# Editing a minibinder against a Bacillaceae ABM domain-containing protein

Our target is an ABM domain-containing protein from Bacillaceae.

Target sequence: MFVKVYEYHIREESMEEYYRIQQKAGEIYKKYIDVETTYLQSKEDSSKWMEIAKYESEEDYQKALALINQEKEIQELFKAFEAILLSEPNMIRDEDFMDRKEISNS

Starting binder sequence: GKTREERIRELQAQLAYAREVYAFVLEAYRKLEARYNAMPPGDDDAYYAYKMLEQDERSLEKLAERIAELERELRRLQ

Co-folded model of the target and the binder:
Amino acid sequence: MFVKVYEYHIREESMEEYYRIQQKAGEIYKKYIDVETTYLQSKEDSSKWMEIAKYESEEDYQKALALINQEKEIQELFKAFEAILLSEPNMIRDEDFMDRKEISNS
Amino acid sequence: GKTREERIRELQAQLAYAREVYAFVLEAYRKLEARYNAMPPGDDDAYYAYKMLEQDERSLEKLAERIAELERELRRLQ
């Protein structure tokens, strides 16, 4: 299992636009790949978000991403997303993880 | 557990797929690069096309690293 974790800060007044963007992006991703995405908002800083996306493999993700990036609507959604980020840093941080199913607590 | 032979076959399949995906992403990158280079100076969409090119470049780098890792693991088992 390949996992991408994103961290970013969203202007509080833009929450409806954020939800619209994520729903639309999810619809586009679904055309090309199975993904399970969890959205987490910080209790200590309500502008701070983490987005956790799980894919079957890194290769599947990278192939799907190349196709997704050709969708004109994805470019428009990225522009809309940049517009609702808090300015400093105007930055989406991301890191790649491997899901280690050998460790589970139930 | 998996036997050594089962692990080797899995790695070989993963490596073949990673190489296939690398070639696929490289082709997509070249197409996007051609579109970007054909854009008029000052096109407002050039920034977003460039950002997509940067993402494809990072994808190729990550796939190359993945391929190298799989090759190393195969050498360790063979």
């Amino acid at each position: 299992m390949f996992v991408k974790v994103y961290e970013y800060h969203i202007r509080e007044e833009s929450m409806e636009e954020y939800y619209r963007i994520q729903q639309k992006a999810g619809e586009i991703y679904k055309k090309y790949i199975d993904v399970e995405t969890t959205y987490l908002q910080s209790k200590e800083d309500s502008s701070k978000w983490m987005e956790i996306a799980k894919y079957e493999s890194e290769e599947d993700y990278q192939k799907a991403l190349a196709l997704i990036n050709q969708e004109k609507e994805i470019q428009e959604l990225f522009k809309a997303f940049e517009a609702i980020l808090l300015s400093e840093p105007n930055m989406i941080r991301d890191e790649d993880f491997m899901d280690r199913k050998e460790i589970s607590n139930s | 557990g998996k036997t050594r032979e089962e692990r080797i076959r899995e790695l070989q399949a993963q490596l073949a797929y990673a190489r296939e995906v690398y070639a696929f992403v490289l082709e997509a990158y070249r197409k996007l690069e051609a579109r970007y280079n054909a854009m008029p100076p000052g096109d407002d969409d050039a920034y977003y096309a460039y950002k997509m090119l940067e993402q494809d470049e990072r994808s190729l780098e990550k796939l190359a690293e993945r391929i190298a890792e799989l090759e190393r693991e195969l050498r360790r088992l063979q």

Every structure here, and every change in binding, comes from computation and has not been checked by experiment.

## F24Y, V25S, R58N and S59H

We begin with F24Y, V25S, R58N and S59H. On the binder's first helix, Phe24 lies against the target's Lys63, Ala66 and Leu67, while Val25 grazes Gln62 and Ala66. On its second, Arg58 skims Asp94 and Ser59 hydrogen-bonds to Gln62.

This variant is expected to be a much weaker binder, so the starting design remains our incumbent, the best so far. Tyr24 and Ser25 keep the same neighbours, Asn58 loses touch with the target, and His59 trades the hydrogen bond for packing against Tyr61 and Leu65. Extra polarity near the target's Ala66 and Leu67 may hurt, but we cannot separate the replacements.

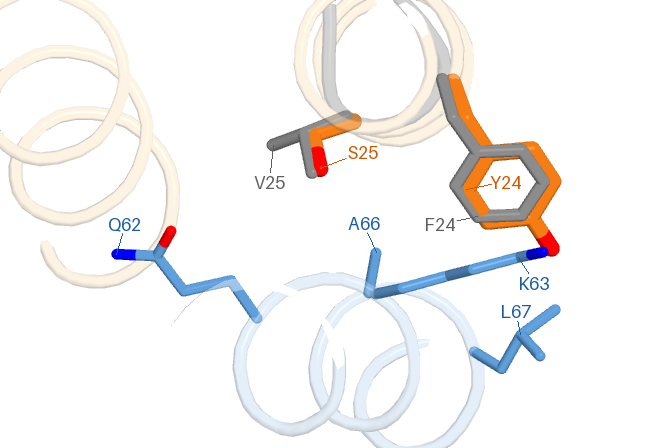
F24Y and V25S near target Gln62, Lys63, Ala66 and Leu67, with old side chains gray, new ones orange and target residues blue. These views use one predicted model apiece and draw its polar contacts as dashes; the discussion ignores those that don't recur across predictions.

## V25D

Now take V25D alone, where the valine only brushes the target's Gln62 and Ala66.

Predicted affinity decreases sharply. Asp25 sits against Ala66, whose methyl group offers a carboxylate nothing in return for the water it must shed. That is the likely cost: even a light contact can be a poor place for a charge.

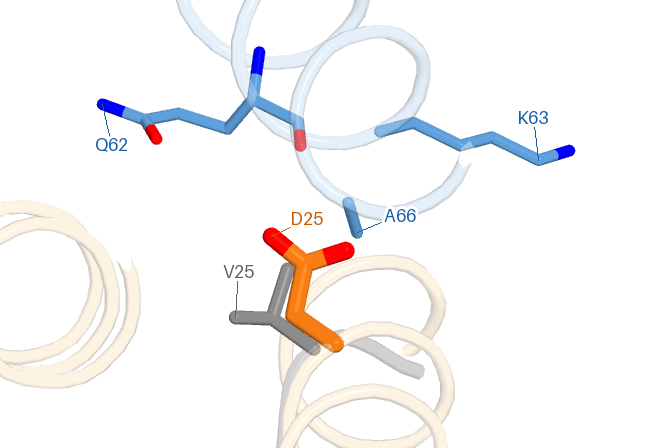
V25D beside target Gln62, Lys63 and Ala66.

## Y17H, Y48M, R58E and L63M

Next come Y17H, Y48M, R58E and L63M. The binder's Tyr17 rests on the target's Glu59 and hydrogen-bonds to Asp60. Tyr48 covers Phe78 and Lys79, Arg58 just reaches Asp94, and Leu63 leans on Gln62.

Predicted affinity is essentially unchanged, and the incumbent stays. His17 keeps Glu59 but drops the hydrogen bond, Met48 meets Gln75 and Lys79, Glu58 has no lasting partner, and Met63 still touches Gln62. Contacts elsewhere come and go, so gains and losses may be cancelling.

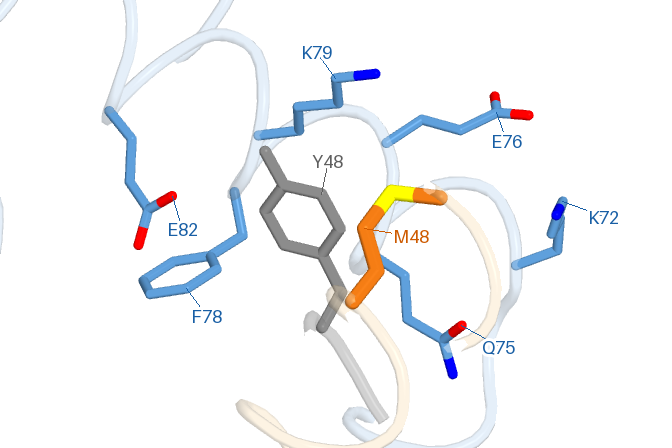
Y48M among target residues including Gln75, Phe78 and Lys79.

## Q14L, E20Q, S59P and R66Y

Consider Q14L, E20Q, S59P and R66Y. The binder's Gln14 and Glu20 graze the target's Glu59 and Lys63, respectively. Ser59 hydrogen-bonds to Gln62, and Arg66 forms a salt bridge with Glu59.

The modelled interface deteriorates. Leu14 and Gln20 make no lasting contact, Pro59 rests on Gln62, and Tyr66 hardly reaches Glu59. The lost salt bridge is one suspect. Another is proline, which lacks the backbone NH that a helix uses for hydrogen bonding.

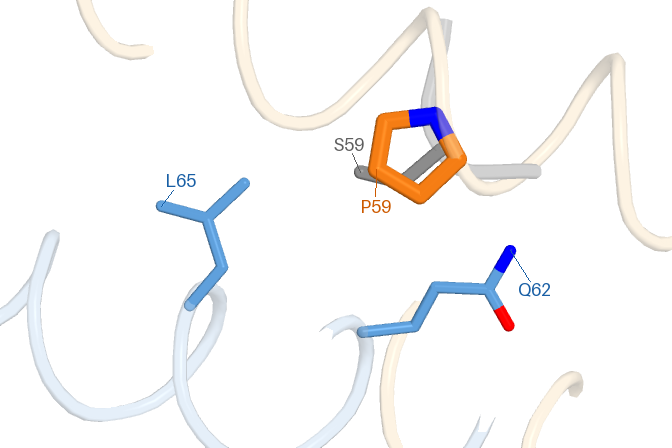
S59P next to target Gln62 and Leu65.

## F24V

Here is F24V by itself. Recall that the binder's phenylalanine spans the target's Lys63, Ala66 and Leu67.

The replacement is predicted to stabilize the complex, and this variant becomes the incumbent. Val24 keeps Lys63 and Leu67 but releases Ala66. Now the binder's Ala28 settles on Ala66 and makes a backbone hydrogen bond to Gln70, while Glu20 forms a salt bridge with Lys63. Some contacts disappear, including the hydrogen bond from Ser59 to Gln62. Plausibly, a smaller side chain that is still hydrophobic lets the first helix seat more comfortably.

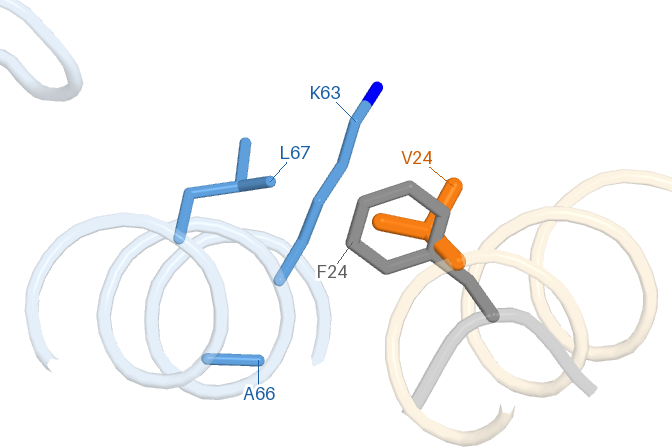
F24V facing target Lys63, Ala66 and Leu67.

## Y48R, K51L, D56N and L63Q

On that background we try Y48R, K51L, D56N and L63Q, all in the second helix. Tyr48 lies on the target's Phe78 and Lys79, Lys51 brushes Phe78, Asp56 touches Ala66, and Leu63 contacts Gln62.

Together they are predicted to weaken binding greatly. Yet look at the new contacts: Arg48 pairs with Glu82, Asn56 hydrogen-bonds to Asn69, and Gln63 to Glu59. Leu51 still only brushes Phe78. Arg48 also brings positive charge close to Lys79, and that repulsion may contribute. More polar contacts need not mean a better interface.

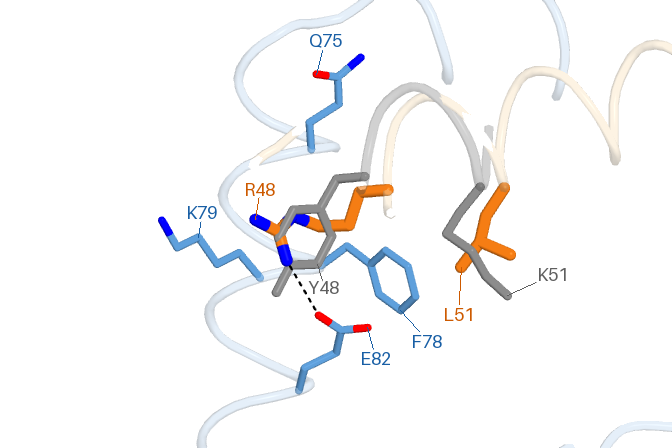
Y48R and K51L near target Gln75, Phe78, Lys79 and Glu82.

## A38E

With A38E we move to a first-helix alanine that has no persistent contact with the target.

The modelled interface is about as good as before, and we keep the incumbent. Glu38 finds no partner either, which probably explains the indifference.

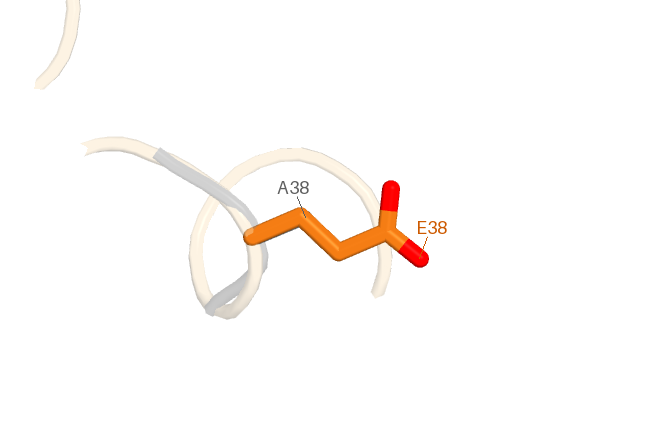
A38E, with no target residue near enough to draw.

## Y47R, Y48V, K51H and I67M

Now for Y47R, Y48V, K51H and I67M. The binder's Tyr47 hydrogen-bonds to the target's Glu82, Tyr48 covers Phe78 and Lys79, and Lys51 skims Phe78. Ile67 does not engage the target.

Predicted affinity increases, and all four replacements enter the incumbent. Arg47 makes a salt bridge with Glu82, Val48 nestles against Gln75, Phe78 and Lys79, and His51 sits more fully on Phe78. Met67 stays out of contact. The arrangement makes chemical sense, with a positive charge facing the acid and uncharged packing around the aromatic ring, but the credit belongs to the group.

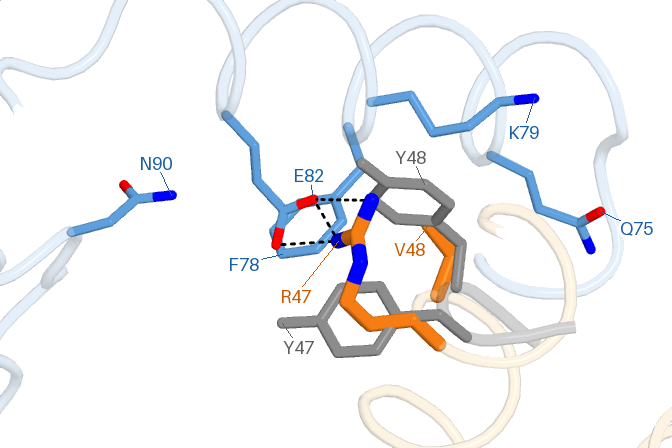
Y48V and Y47R near target Gln75, Phe78, Lys79 and Glu82.

## D45G

What about D45G? In the incumbent, Asp45 forms a salt bridge with the target's Lys79 but also lies near the negative Glu76.

Predicted affinity holds roughly steady, so Asp45 stays. Gly45 has neither interaction. Perhaps we have removed an attraction and a repulsion of similar size.

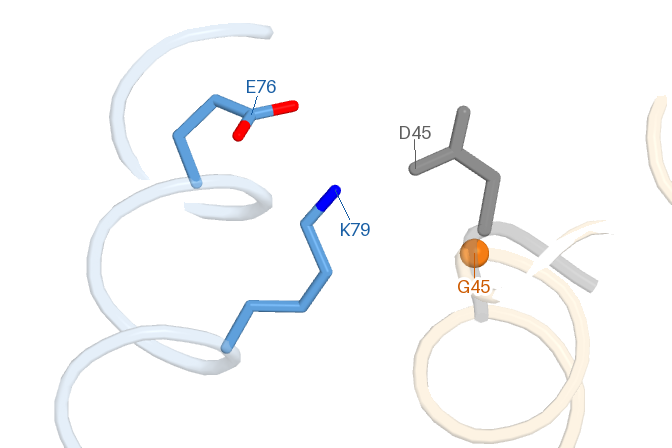
D45G near target Glu76 and Lys79.

## E71K

E71K reverses a charge on the second helix, where the binder's glutamate has no regular target partner.

This variant is expected to bind about as well as the incumbent, which we retain. Lys71 also makes no lasting contact, so the sign of this charge seems to matter little.

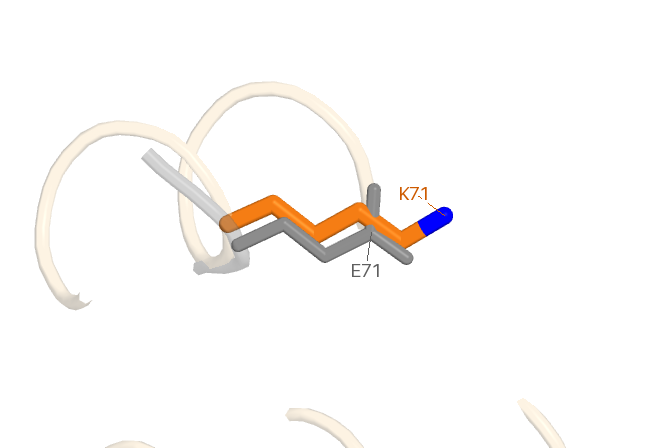
E71K, with no target residue within drawing range.

## V25I, A28G, R47N and H51Y

Let us turn to V25I, A28G, R47N and H51Y. Val25 and Ala28 both rest on the target's Ala66, and Ala28 makes its backbone hydrogen bond to Gln70. Arg47 pairs with Glu82, and His51 lies on Phe78.

The combination is predicted to destabilize the complex. Ile25 touches Gln62 as well as Ala66, and Tyr51 keeps Phe78. But Gly28 only grazes Gln70, and Asn47 scarcely reaches Glu82. The missing alanine contacts and salt bridge are both reasonable explanations, as is glycine's tendency to loosen helices.

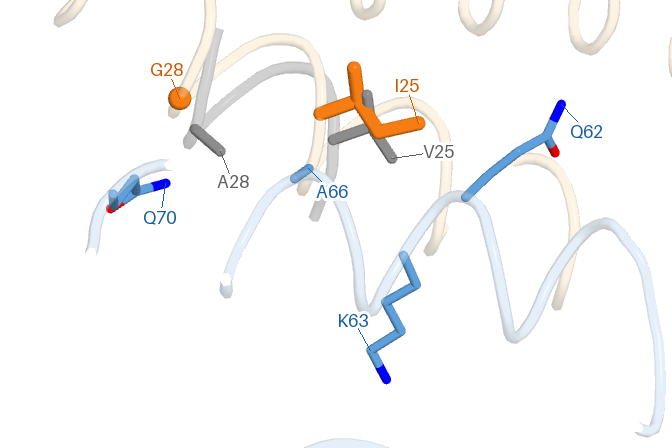
V25I and A28G opposite target Gln62, Lys63, Ala66 and Gln70.

## Y17M, V24S, M52R and S59I

Take Y17M, V24S, M52R and S59I together. The binder's Tyr17 engages the target's Glu59 and Asp60, Val24 meets Lys63 and Leu67, Met52 lies across Asn69 and Gln75, and Ser59 touches Gln62.

We get a variant expected to be a far weaker binder. It cannot be placed reliably on the target, so we have no new contacts to read. Putting polar serine and charged arginine at two hydrophobic packing positions could be responsible, though that is conjecture.

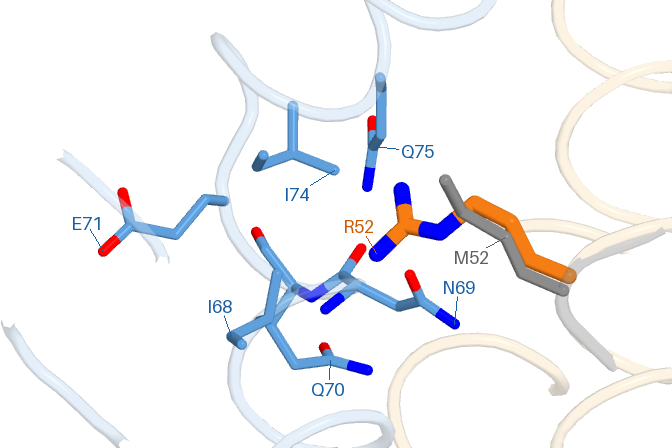
M52R near target Asn69, Ile74 and Gln75, with the variant overlaid on the incumbent's pose.

## V48R

V48R changes only the valine that sits against the target's Gln75, Phe78 and Lys79.

It is predicted to destabilize the complex severely, and no trustworthy binding pose emerges. This time we can assign the effect to one replacement. A long, positive side chain probably fits badly beside Lys79. That would agree with the earlier Arg48 variant, and with uncharged tyrosine, methionine and valine all being accommodated here.

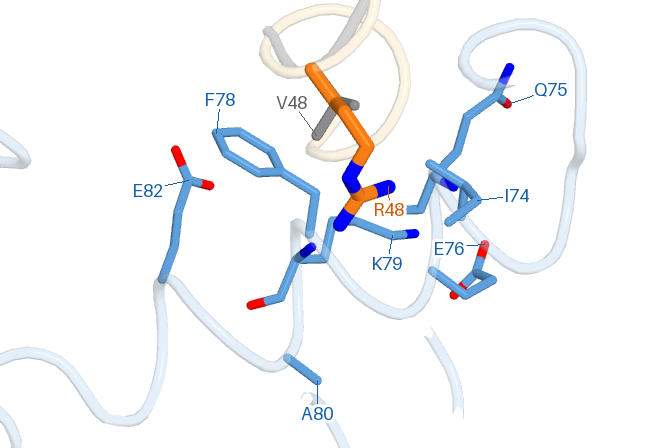
V48R near target Gln75, Phe78, Lys79 and Glu82, superimposed on the incumbent's pose.

## K31Q, D43S, E54Q and R76A

Now we make K31Q, D43S, E54Q and R76A. The binder's Lys31 brushes the target's Gln70. Asp43, in the loop, and Glu54 and Arg76, in the second helix, have no steady partners.

Predicted affinity barely moves, leaving the incumbent in place. Gln31 still brushes Gln70 and the others remain unengaged, suggesting that these charges contribute little.

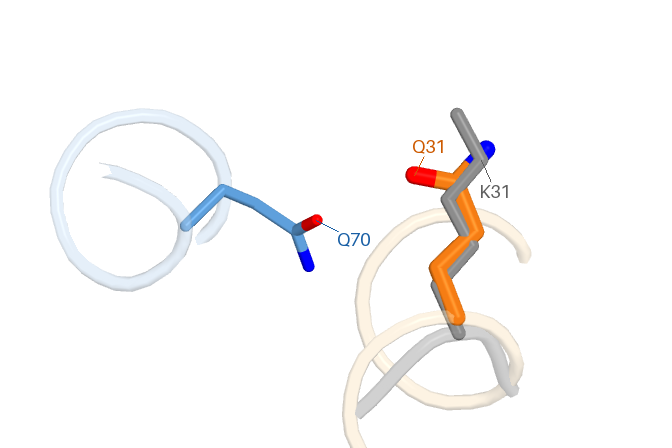
K31Q beside target Gln70.

## Y17L, D44G, S59Q and R66M

Here are Y17L, D44G, S59Q and R66M. The binder's Tyr17 and Arg66 converge on the target's Glu59, and Tyr17 also hydrogen-bonds to Asp60. Asp44 grazes Lys79, and Ser59 rests on Gln62.

The modelled interface deteriorates drastically, leaving no dependable pose. Leucine and methionine cannot supply the hydrogen bond and salt bridge to this acidic patch, which may be the cause. The other replacements could contribute too.

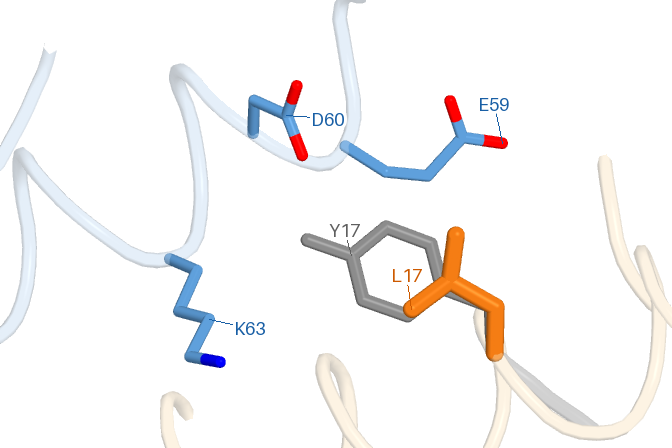
Y17L near target Glu59, Asp60 and Lys63, with the variant placed in the incumbent's pose.

## D44S

D44S replaces a binder aspartate that only just reaches the target's Lys79.

The predicted stability of the complex is much the same, and the incumbent stands. Ser44 grazes Lys79 too, so this marginal contact apparently needs no charge.

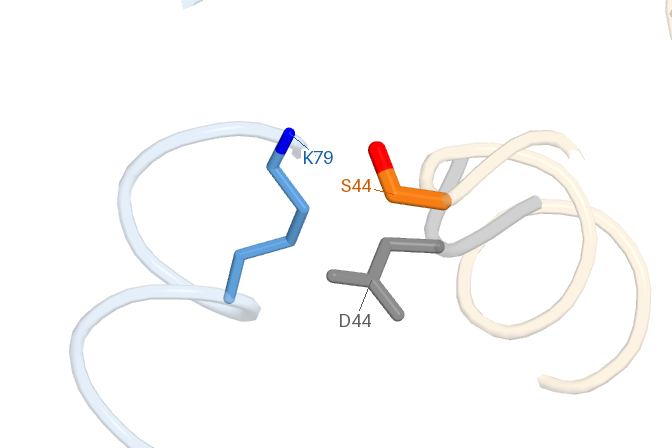
D44S near target Lys79.

## What the predictions favor

Our best design carries F24V, Y47R, Y48V, K51H and I67M. It has a confidently modelled interface and is expected to be a much stronger binder than the starting design.

Final binder sequence: GKTREERIRELQAQLAYAREVYAVVLEAYRKLEARYNAMPPGDDDARVAYHMLEQDERSLEKLAERMAELERELRRLQ

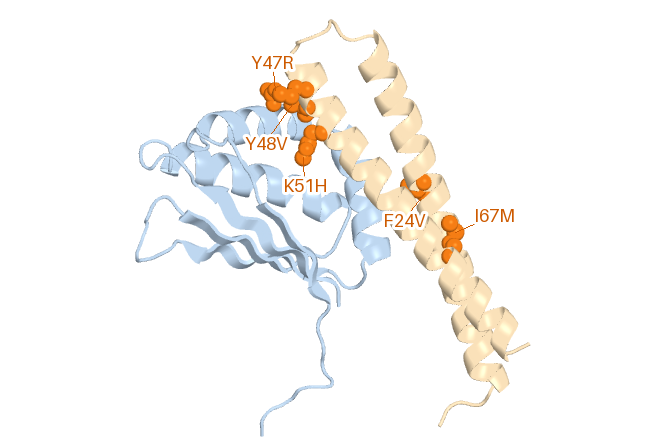
The final complex, with the target pale blue, the binder pale orange and side chains that differ from the start as orange spheres.

So what does this target want? Along its Lys63, Ala66 and Leu67, the predictions favor compact hydrophobic side chains: the binder's Val24, Val25 and Ala28. Valine over phenylalanine at 24 is the one gain we can trace to a single replacement. Around the target's Gln75, Phe78 and Lys79, they favor uncharged packing from Val48, His51 and Met52, although that evidence comes mostly from combinations.

Complementary polar groups surround this packing. The binder's Arg47 meets Glu82, Glu20 meets Lys63, Tyr17 and Arg66 serve the acidic Glu59 and Asp60 patch, and Lys62 pairs with Glu58 and Asp96. Every variant that replaces the small Ser59 is predicted to weaken binding, though none changes it alone. Binder positions 38, 44, 45 and 71 tolerate the replacements tried.

Above all, the predictions argue against charge in the wrong place: avoid aspartate at binder position 25 and arginine at 48.